A binder for this site on Altered inheritance of mitochondria protein 5, mitochondrial, faced two kinds of chemistry. The target offered a helical stretch rich in methionine and phenylalanine and, beside it, charged side chains and a loop bearing arginine and tryptophan. Covering both meant burying nonpolar surface while compensating polar groups for the water they lost.

Target sequence: MDSSTVINSLFGILGAGAIGSTSFMGYTFFKEMHKTEEYRRSLLSVAELLAKDKTKVLLNRSDGIAHQDWKTAWNHYREKNNSVSKAGEDPLKVTNFVSKKGEESVLEDFLNRCDLESKRWVSSDKDTPYINVFKWCTKDKK

The starting minibinder, 64 residues long: NKELERLEKELEKSMQNYLKFLKEAKKKGLDSEDYEKLERMEKRIMGLLAEYKKAAEKAAAESQ

This is the structural model for those sequences.
Amino acid sequence: MDSSTVINSLFGILGAGAIGSTSFMGYTFFKEMHKTEEYRRSLLSVAELLAKDKTKVLLNRSDGIAHQDWKTAWNHYREKNNSVSKAGEDPLKVTNFVSKKGEESVLEDFLNRCDLESKRWVSSDKDTPYINVFKWCTKDKK
Amino acid sequence: NKELERLEKELEKSMQNYLKFLKEAKKKGLDSEDYEKLERMEKRIMGLLAEYKKAAEKAAAESQ
Repeated sequence: MDSSTVINSLFGILGAGAIGSTSFMGYTFFKEMHKTEEYRRSLLSVAELLAKDKTKVLLNRSDGIAHQDWKTAWNHYREKNNSVSKAGEDPLKVTNFVSKKGEESVLEDFLNRCDLESKRWVSSDKDTPYINVFKWCTKDKK
Repeated sequence: NKELERLEKELEKSMQNYLKFLKEAKKKGLDSEDYEKLERMEKRIMGLLAEYKKAAEKAAAESQ
């Protein structure tokens, strides 16, 4: 529901007896929300921005945990982040990372986290989600 | 109407929280997590507005 429709619906209802700060707060909220929404719609996802890169390609979630590309990426991730000792402090926040980082068997959540992070909006290649996906969730183009 | 008053207070608080969060996030530059949180707050507020509209329509119908 867009904000103009919401505001128009409120006129008929609020005009019957509503007063005061809610109307002013509503105007300010919708004004700021519209500006934020417009900017957000201009953003690319990590995957979309990474697709423009000439050296890397995003790993394919549907290839699954047995695929060599995922095995290589998981081992790189667990080795480089081996010093992480607290849950949620590894870059991708893989579930059970601290207890599982010693295992070569690929965690399915590693693939899920790469996929989820690749769908996030970013404004540039300097945003953390892009940096993390580029570093941990890609392979070299050939 | 108590339900309408409750929803009005929740709306005001939620909109205040949105504006406060946005103001603080702008100081450091908005990142992906900030936009995602703003979107969740927006959806919550739109849900409250839909509840308010429904409650107001019900109250008007009951007063006839």

All structures and binding outcomes here were computed, not measured. Each step mutated the template, the best design so far, and its mutations were carried forward only if predicted binding improved.

The first step changed Glu8 to Ser and Ser32 to Pro. The variant's predicted affinity came out behind the template's. Pro32 lay against target Lys119, Arg120 and Trp121, but lacked serine's hydrogen bond to the Trp121 backbone, a plausible cost. Position 8 remained peripheral.

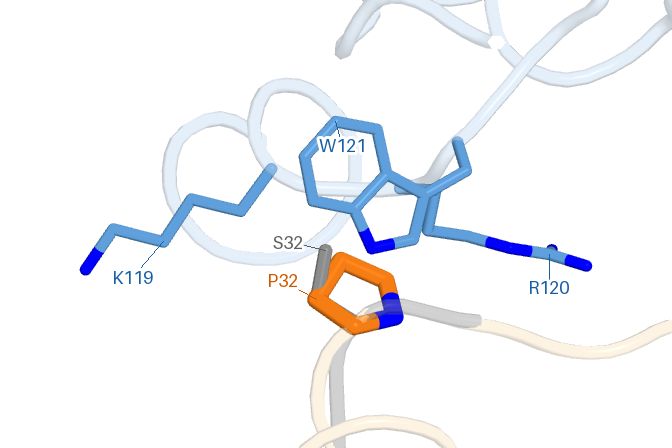
Ser32 to Pro near target Lys119, Arg120 and Trp121, with the old binder overlaid on the new pose (old side chain gray, new orange, target blue). Dashes in these pictures mark polar contacts in a single prediction; the text follows the consensus of the predictions, so the two can differ.

With Glu36 to Asp and Lys53 to Ala introduced, modelled affinity fell. The shorter acid lost the salt bridge to target Arg120 and only grazed Trp121, while alanine no longer reached target Ile13. Either shortening could have been responsible.

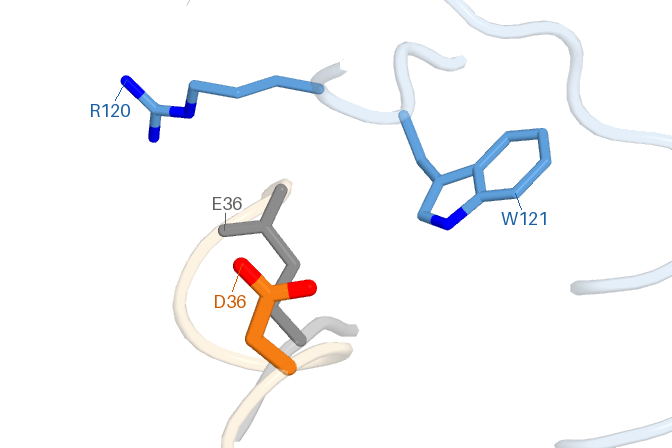
Glu36 to Asp beside target Arg120 and Trp121.

Following Gln16 to Ile, Glu36 to Met, Met46 to Leu and Tyr52 to Arg, the binder was predicted to bind more weakly. Met36 let go of target Arg120 and Trp121, and Leu46 of target Met33. Arg52 traded packing against target Ile13 and Leu14 for contact with Ala18 and a hydrogen bond to its backbone, apparently too little compensation.

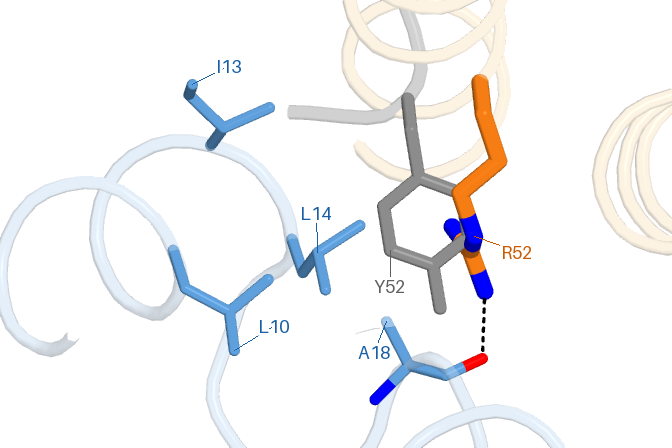
Tyr52 to Arg near target Ile13, Leu14 and Ala18.

With Met15 to Phe, Leu22 to Tyr, Ser32 to Leu and Tyr35 to Phe, affinity was expected to decrease sharply. No reliable binding geometry emerged. Met15 had fitted against target Met25, Gly26 and Phe29, where a rigid ring might fit poorly, but no single mutation could be blamed.

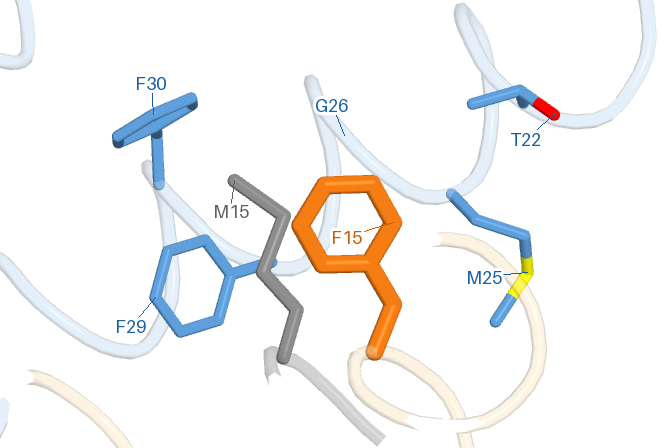
Met15 to Phe near target Met25, Gly26 and Phe29.

The variant combining Glu36 to Phe and Leu49 to Glu trailed the template in computed affinity. Phe36 kept no stable contact with the target. Glu49 shifted from target Leu10 and Phe30 to Ile13, placing a carboxylate against hydrocarbon, which probably carried a desolvation cost.

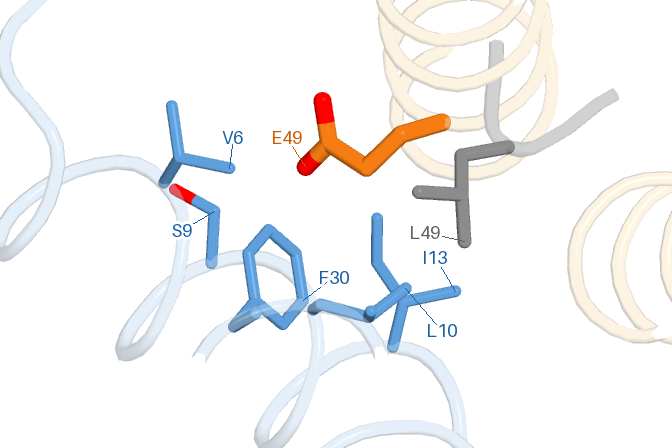
Leu49 to Glu near target Leu10, Ile13 and Phe30.

Once Glu8 to Arg, Leu22 to Ile, Glu33 to Arg and Lys53 to Ala were introduced, predicted affinity fell steeply. Arg8 gained packing against target Thr22, but Ile22 loosened from target Glu32 and Ala53 lost target Ile13. Arg33 may also have been repelled by target Arg120.

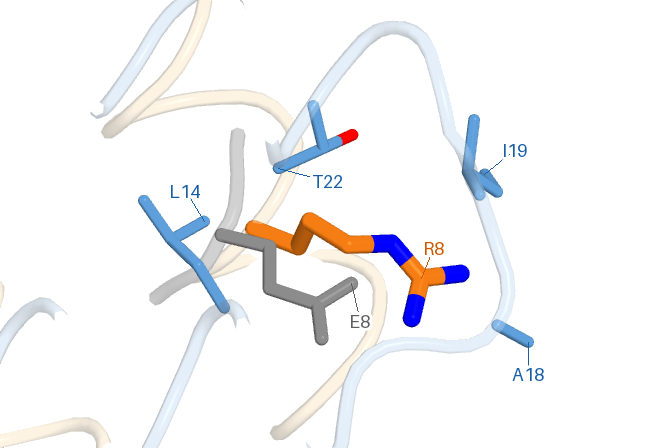
Glu8 to Arg near target Ala18 and Thr22.

After Glu8 to Ser, Met15 to Arg, Tyr18 to His and Leu22 to His, modelled binding was far weaker. The binder could not be placed with confidence. Met15 and Tyr18 had both covered target Phe29, and more polar replacements plausibly suited that patch poorly.

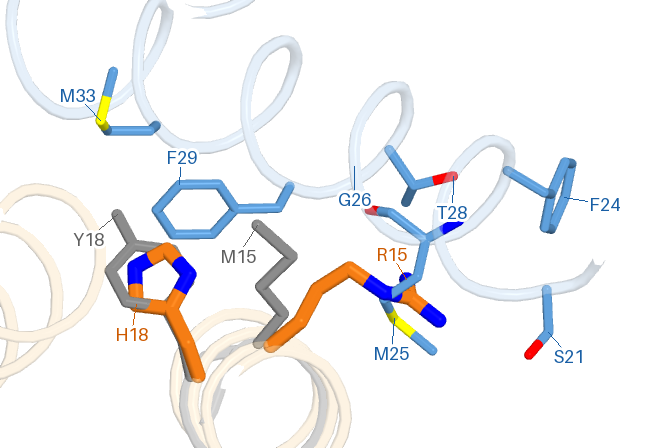
Met15 to Arg and Tyr18 to His, overlaid on the earlier pose near target Met25, Phe29 and Met33.

With Glu33 to Asp and Glu36 to Asn, a decrease in affinity was predicted. Asp33 took over the salt bridge to target Arg120, and Asn36 hydrogen-bonded to the target's Trp121 backbone as binder Ser32 ceased to. These seemingly even exchanges did not explain the decline.

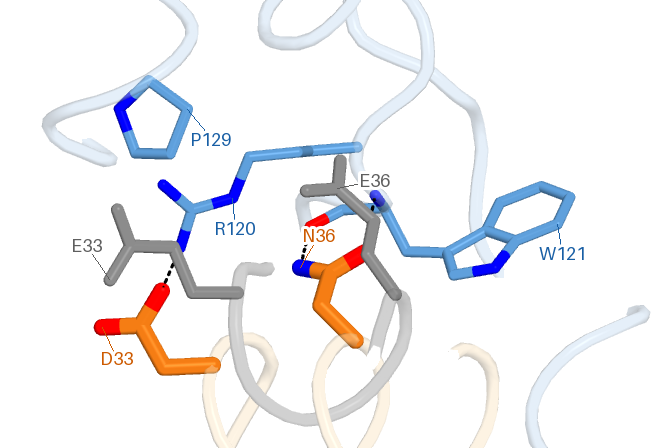
Glu36 to Asn and Glu33 to Asp beside target Arg120 and Trp121.

Set against the template, the variant with Tyr18 to His, Ser32 to Gln, Leu38 to Val and Glu39 to Asp came out far behind in predicted affinity. Its placement was uncertain. The mutations had put at risk packing against target Phe29 and Met33, the hydrogen bond to Trp121 and a salt bridge to Arg40.

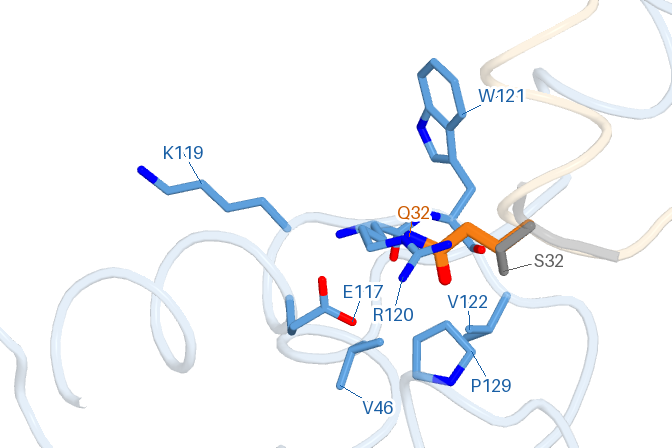
Ser32 to Gln, overlaid on the earlier pose near target Arg120 and Trp121.

With Asp31 to Thr and Ser32 to Gly introduced, computed affinity rose. The serine's bond to target Trp121 gave way to backbone hydrogen bonds from Gly32 to target Asp127 and from binder Leu30 to target Ser123. Binder Tyr35 also gained packing against target Trp121. Glycine may have allowed a closer approach, while threonine removed a negative charge near target Asp127. The pair entered the template together.

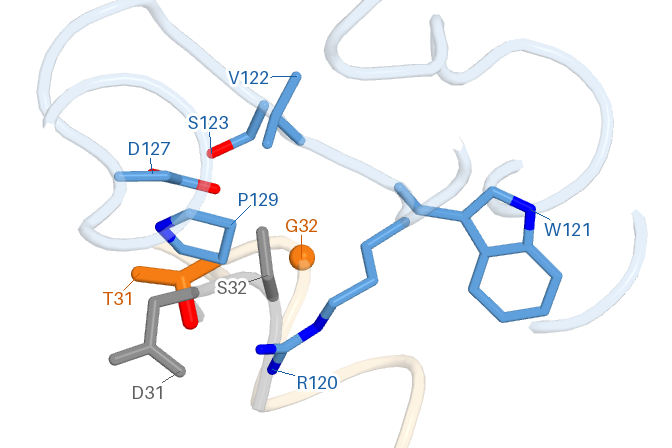
Ser32 to Gly and Asp31 to Thr beside target Trp121, Ser123 and Asp127.

Following Glu8 to Asp and Glu33 to Ala, the binder was predicted to bind about as strongly as before. Asp8 gained a hydrogen bond to target Thr22, while Ala33 gave up the template's salt bridge to target Arg120. The effects may have cancelled, and the template stood.

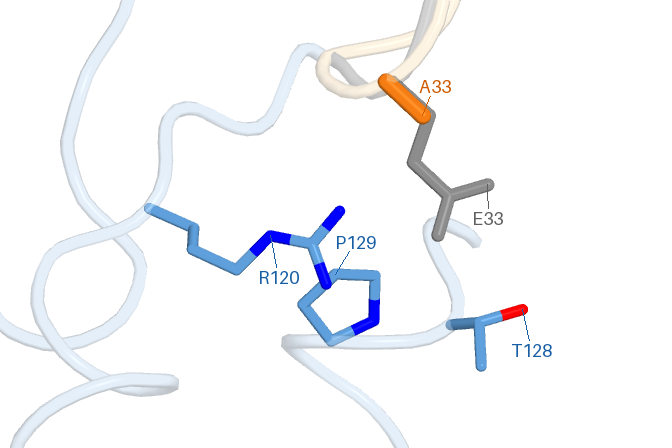
Glu33 to Ala near target Arg120 and Pro129.

With Glu8 to Asp, Lys20 to Ser, Phe21 to Tyr and Glu39 to Leu, affinity was expected to increase. Leu39 left target Arg40 but stayed against Trp121, whose indole plausibly preferred a nonpolar neighbour. Asp8 only brushed the target, positions 20 and 21 made no lasting contact, and binder Met15 regained packing against target Gly26. Credit could not be apportioned, and all four mutations joined the template.

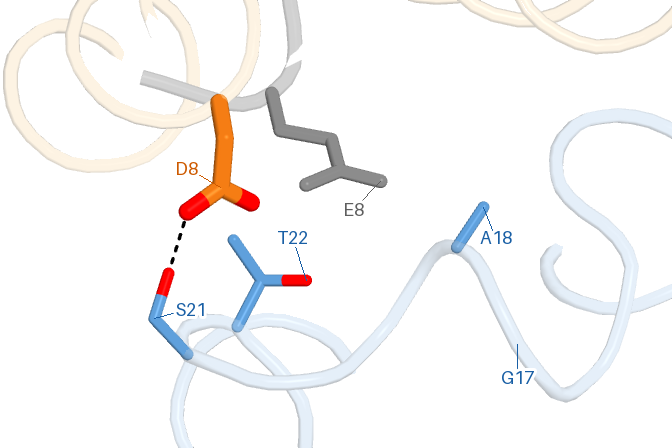
Glu8 to Asp near target Ala18, Ser21 and Thr22.

The variant bearing Leu30 to Gln, Glu33 to Asp, Leu39 to Arg and Leu49 to Met came out far behind this template in modelled affinity. Gln30 bonded to target Tyr39 instead of Ser123, binder Gly32 lost its bond to target Asp127, and Arg39 brought positive charge near target Arg40. Broader nonpolar packing by Met49 apparently could not offset this.

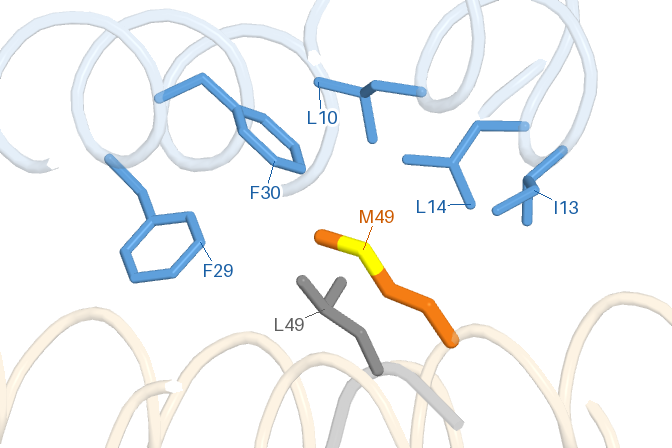
Leu49 to Met among target Leu10, Ile13, Phe29 and Phe30.

With Leu22 to Ile, Glu36 to Ile, Leu39 to Arg and Lys53 to Ala in place, predicted affinity dropped sharply. No dependable complex was obtained. Ile36 could not preserve the salt bridge to target Arg120, and Arg39 again risked repulsion from target Arg40, though neither cause was isolated.

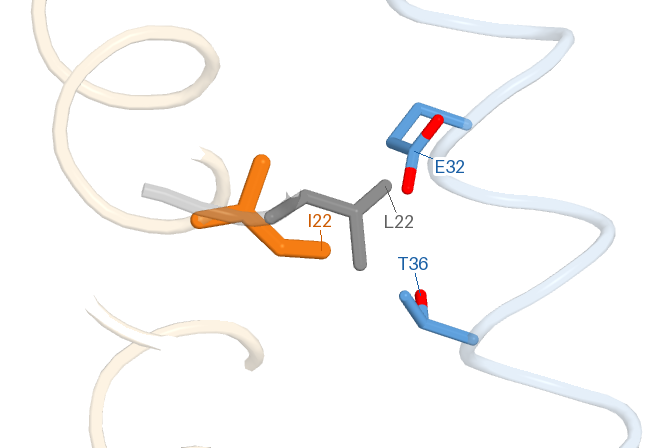
Leu22 to Ile beside target Glu32 and Thr36.

Following Leu30 to Ala and Thr31 to Asp, computed binding was much weaker. Position 30 lost its backbone hydrogen bond to target Ser123. Since alanine has the same backbone groups as leucine, the binder's loop had probably shifted, through loss of bulk or through renewed negative charge near target Asp127.

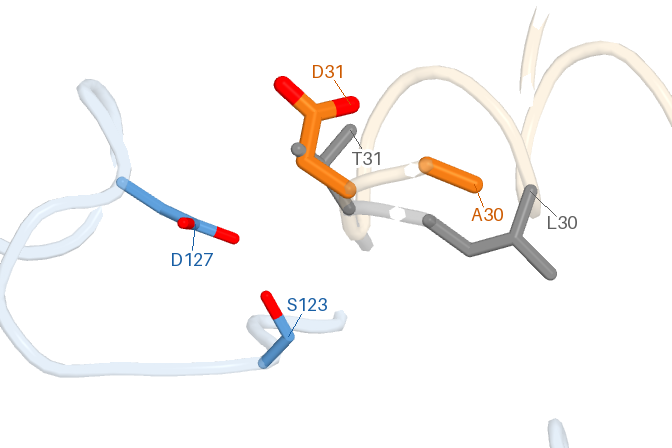
Thr31 to Asp and Leu30 to Ala beside target Ser123 and Asp127.

For Asp8 to Ala, Glu12 to Val, Leu30 to Phe and Leu49 to Ala, a large decrease in affinity was expected. The modelled arrangement was too uncertain to interpret. Leu49 had rested against target Phe30, which alanine would struggle to reach, and Phe30 of the binder might have disturbed its own loop.

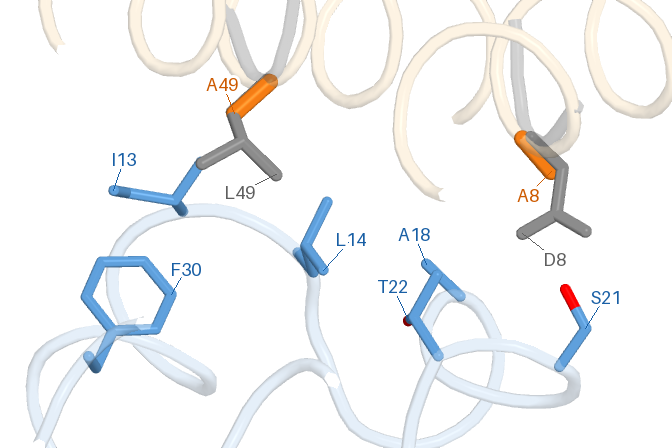
Leu49 to Ala and Asp8 to Ala, overlaid on the earlier pose near target Ala18, Thr22 and Phe30.

The predicted affinity of the variant with Glu12 to Asp, Lys26 to Leu, Leu30 to Glu and Leu49 to Ile lagged far behind the template's. No trustworthy geometry was found. Removing the lysine that paired with target Glu32 and adding charge to the binder's loop were both possible causes.

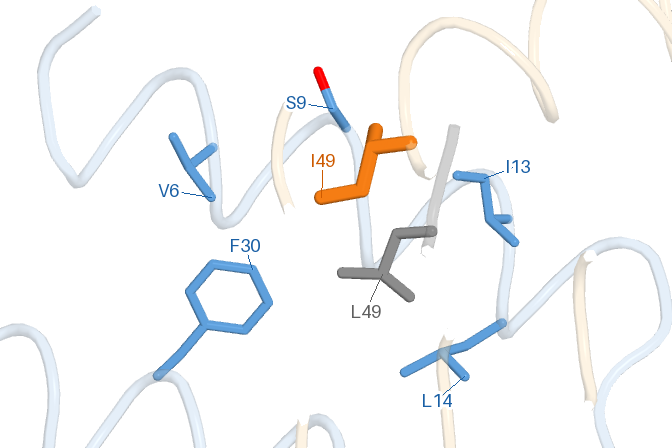
Leu49 to Ile near target Ile13 and Phe30.

When Glu12 to Lys, Ser20 to Lys, Tyr21 to Phe and Thr31 to Asp were introduced, modelled affinity fell steeply. Lys12 gained a hydrogen bond to target Ser21, yet binder Leu30, though unchanged, lost its bond to target Ser123. That loss had now accompanied both returns to Asp31, suggesting that an acid there unsettled the pairing of the loops.

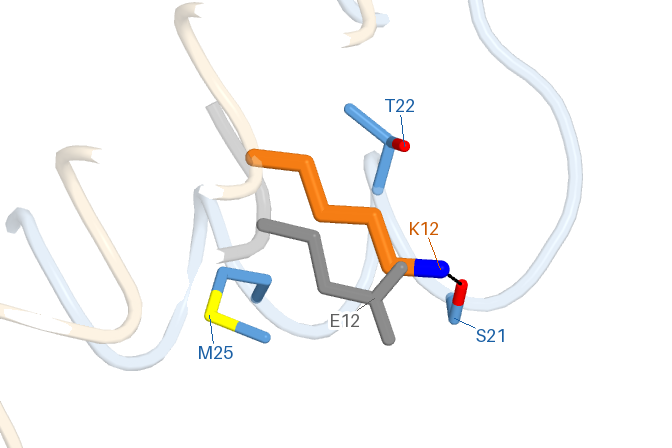
Glu12 to Lys near target Ser21, Thr22 and Met25.

After Leu30 to His and Tyr35 to Asp, the binder was predicted to bind far more weakly. Asp35 formed a salt bridge with target Arg40 but surrendered the ring's contacts with target Thr36, Tyr39 and Trp121. His30 switched from target Ser123 to Tyr39, and binder Glu36 and Leu39 both left target Trp121. New ion pairing seemed a poor substitute for that fit.

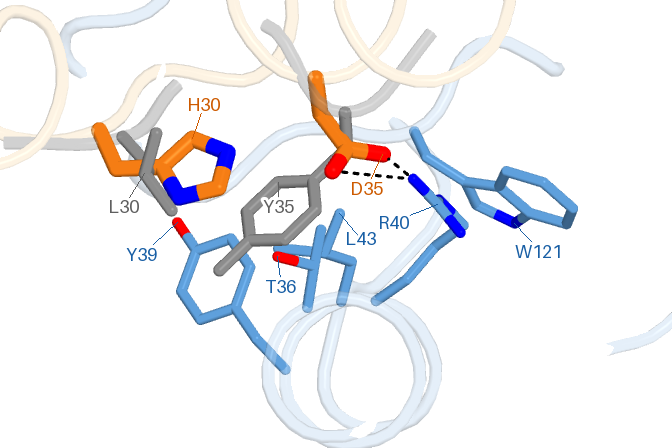
Tyr35 to Asp and Leu30 to His near target Tyr39, Arg40 and Trp121.

The best design, predicted to bind far better than the start and with a confidently modelled interface, carried Glu8 to Asp, Lys20 to Ser, Phe21 to Tyr, Asp31 to Thr, Ser32 to Gly and Glu39 to Leu.

Its sequence: NKELERLDKELEKSMQNYLSYLKEAKKKGLTGEDYEKLLRMEKRIMGLLAEYKKAAEKAAAESQ

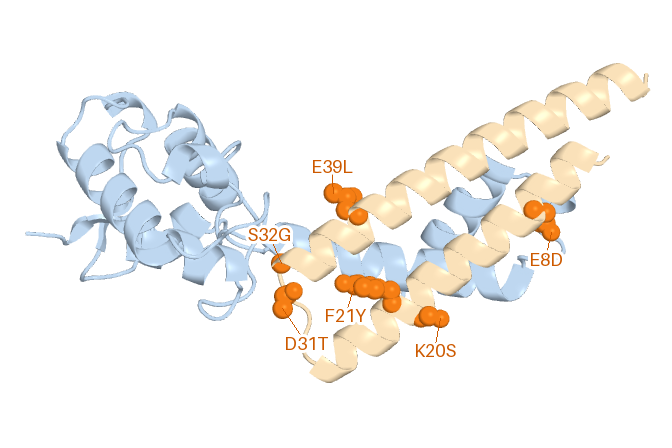
The final complex, with the target pale blue, the binder pale orange and side chains differing from the start as orange spheres.

The predictions favored nonpolar and aromatic side chains at binder Met15, Tyr18, Leu19, Ile45, Met46 and Leu49, covering target Met25, Phe29, Phe30 and Met33. At the margins, binder Leu22 and Lys26 met target Glu32, and the long chain of binder Lys53 reached target Ile13. Against the target's loop, they favored binder Leu30, a neutral Thr31 and a small Gly32, which together supported backbone hydrogen bonds to target Ser123 and Asp127. Binder Tyr35 and Leu39 flanked target Trp121, while binder Glu33 and Glu36 paired with target Arg120.

Because mutations came in groups, the warnings remained inferences. The predictions disfavored charge on the nonpolar patch, an acid at binder position 31, arginine at 39, and replacement of Leu30, Tyr35 or Glu36, even when a new polar contact was gained in return.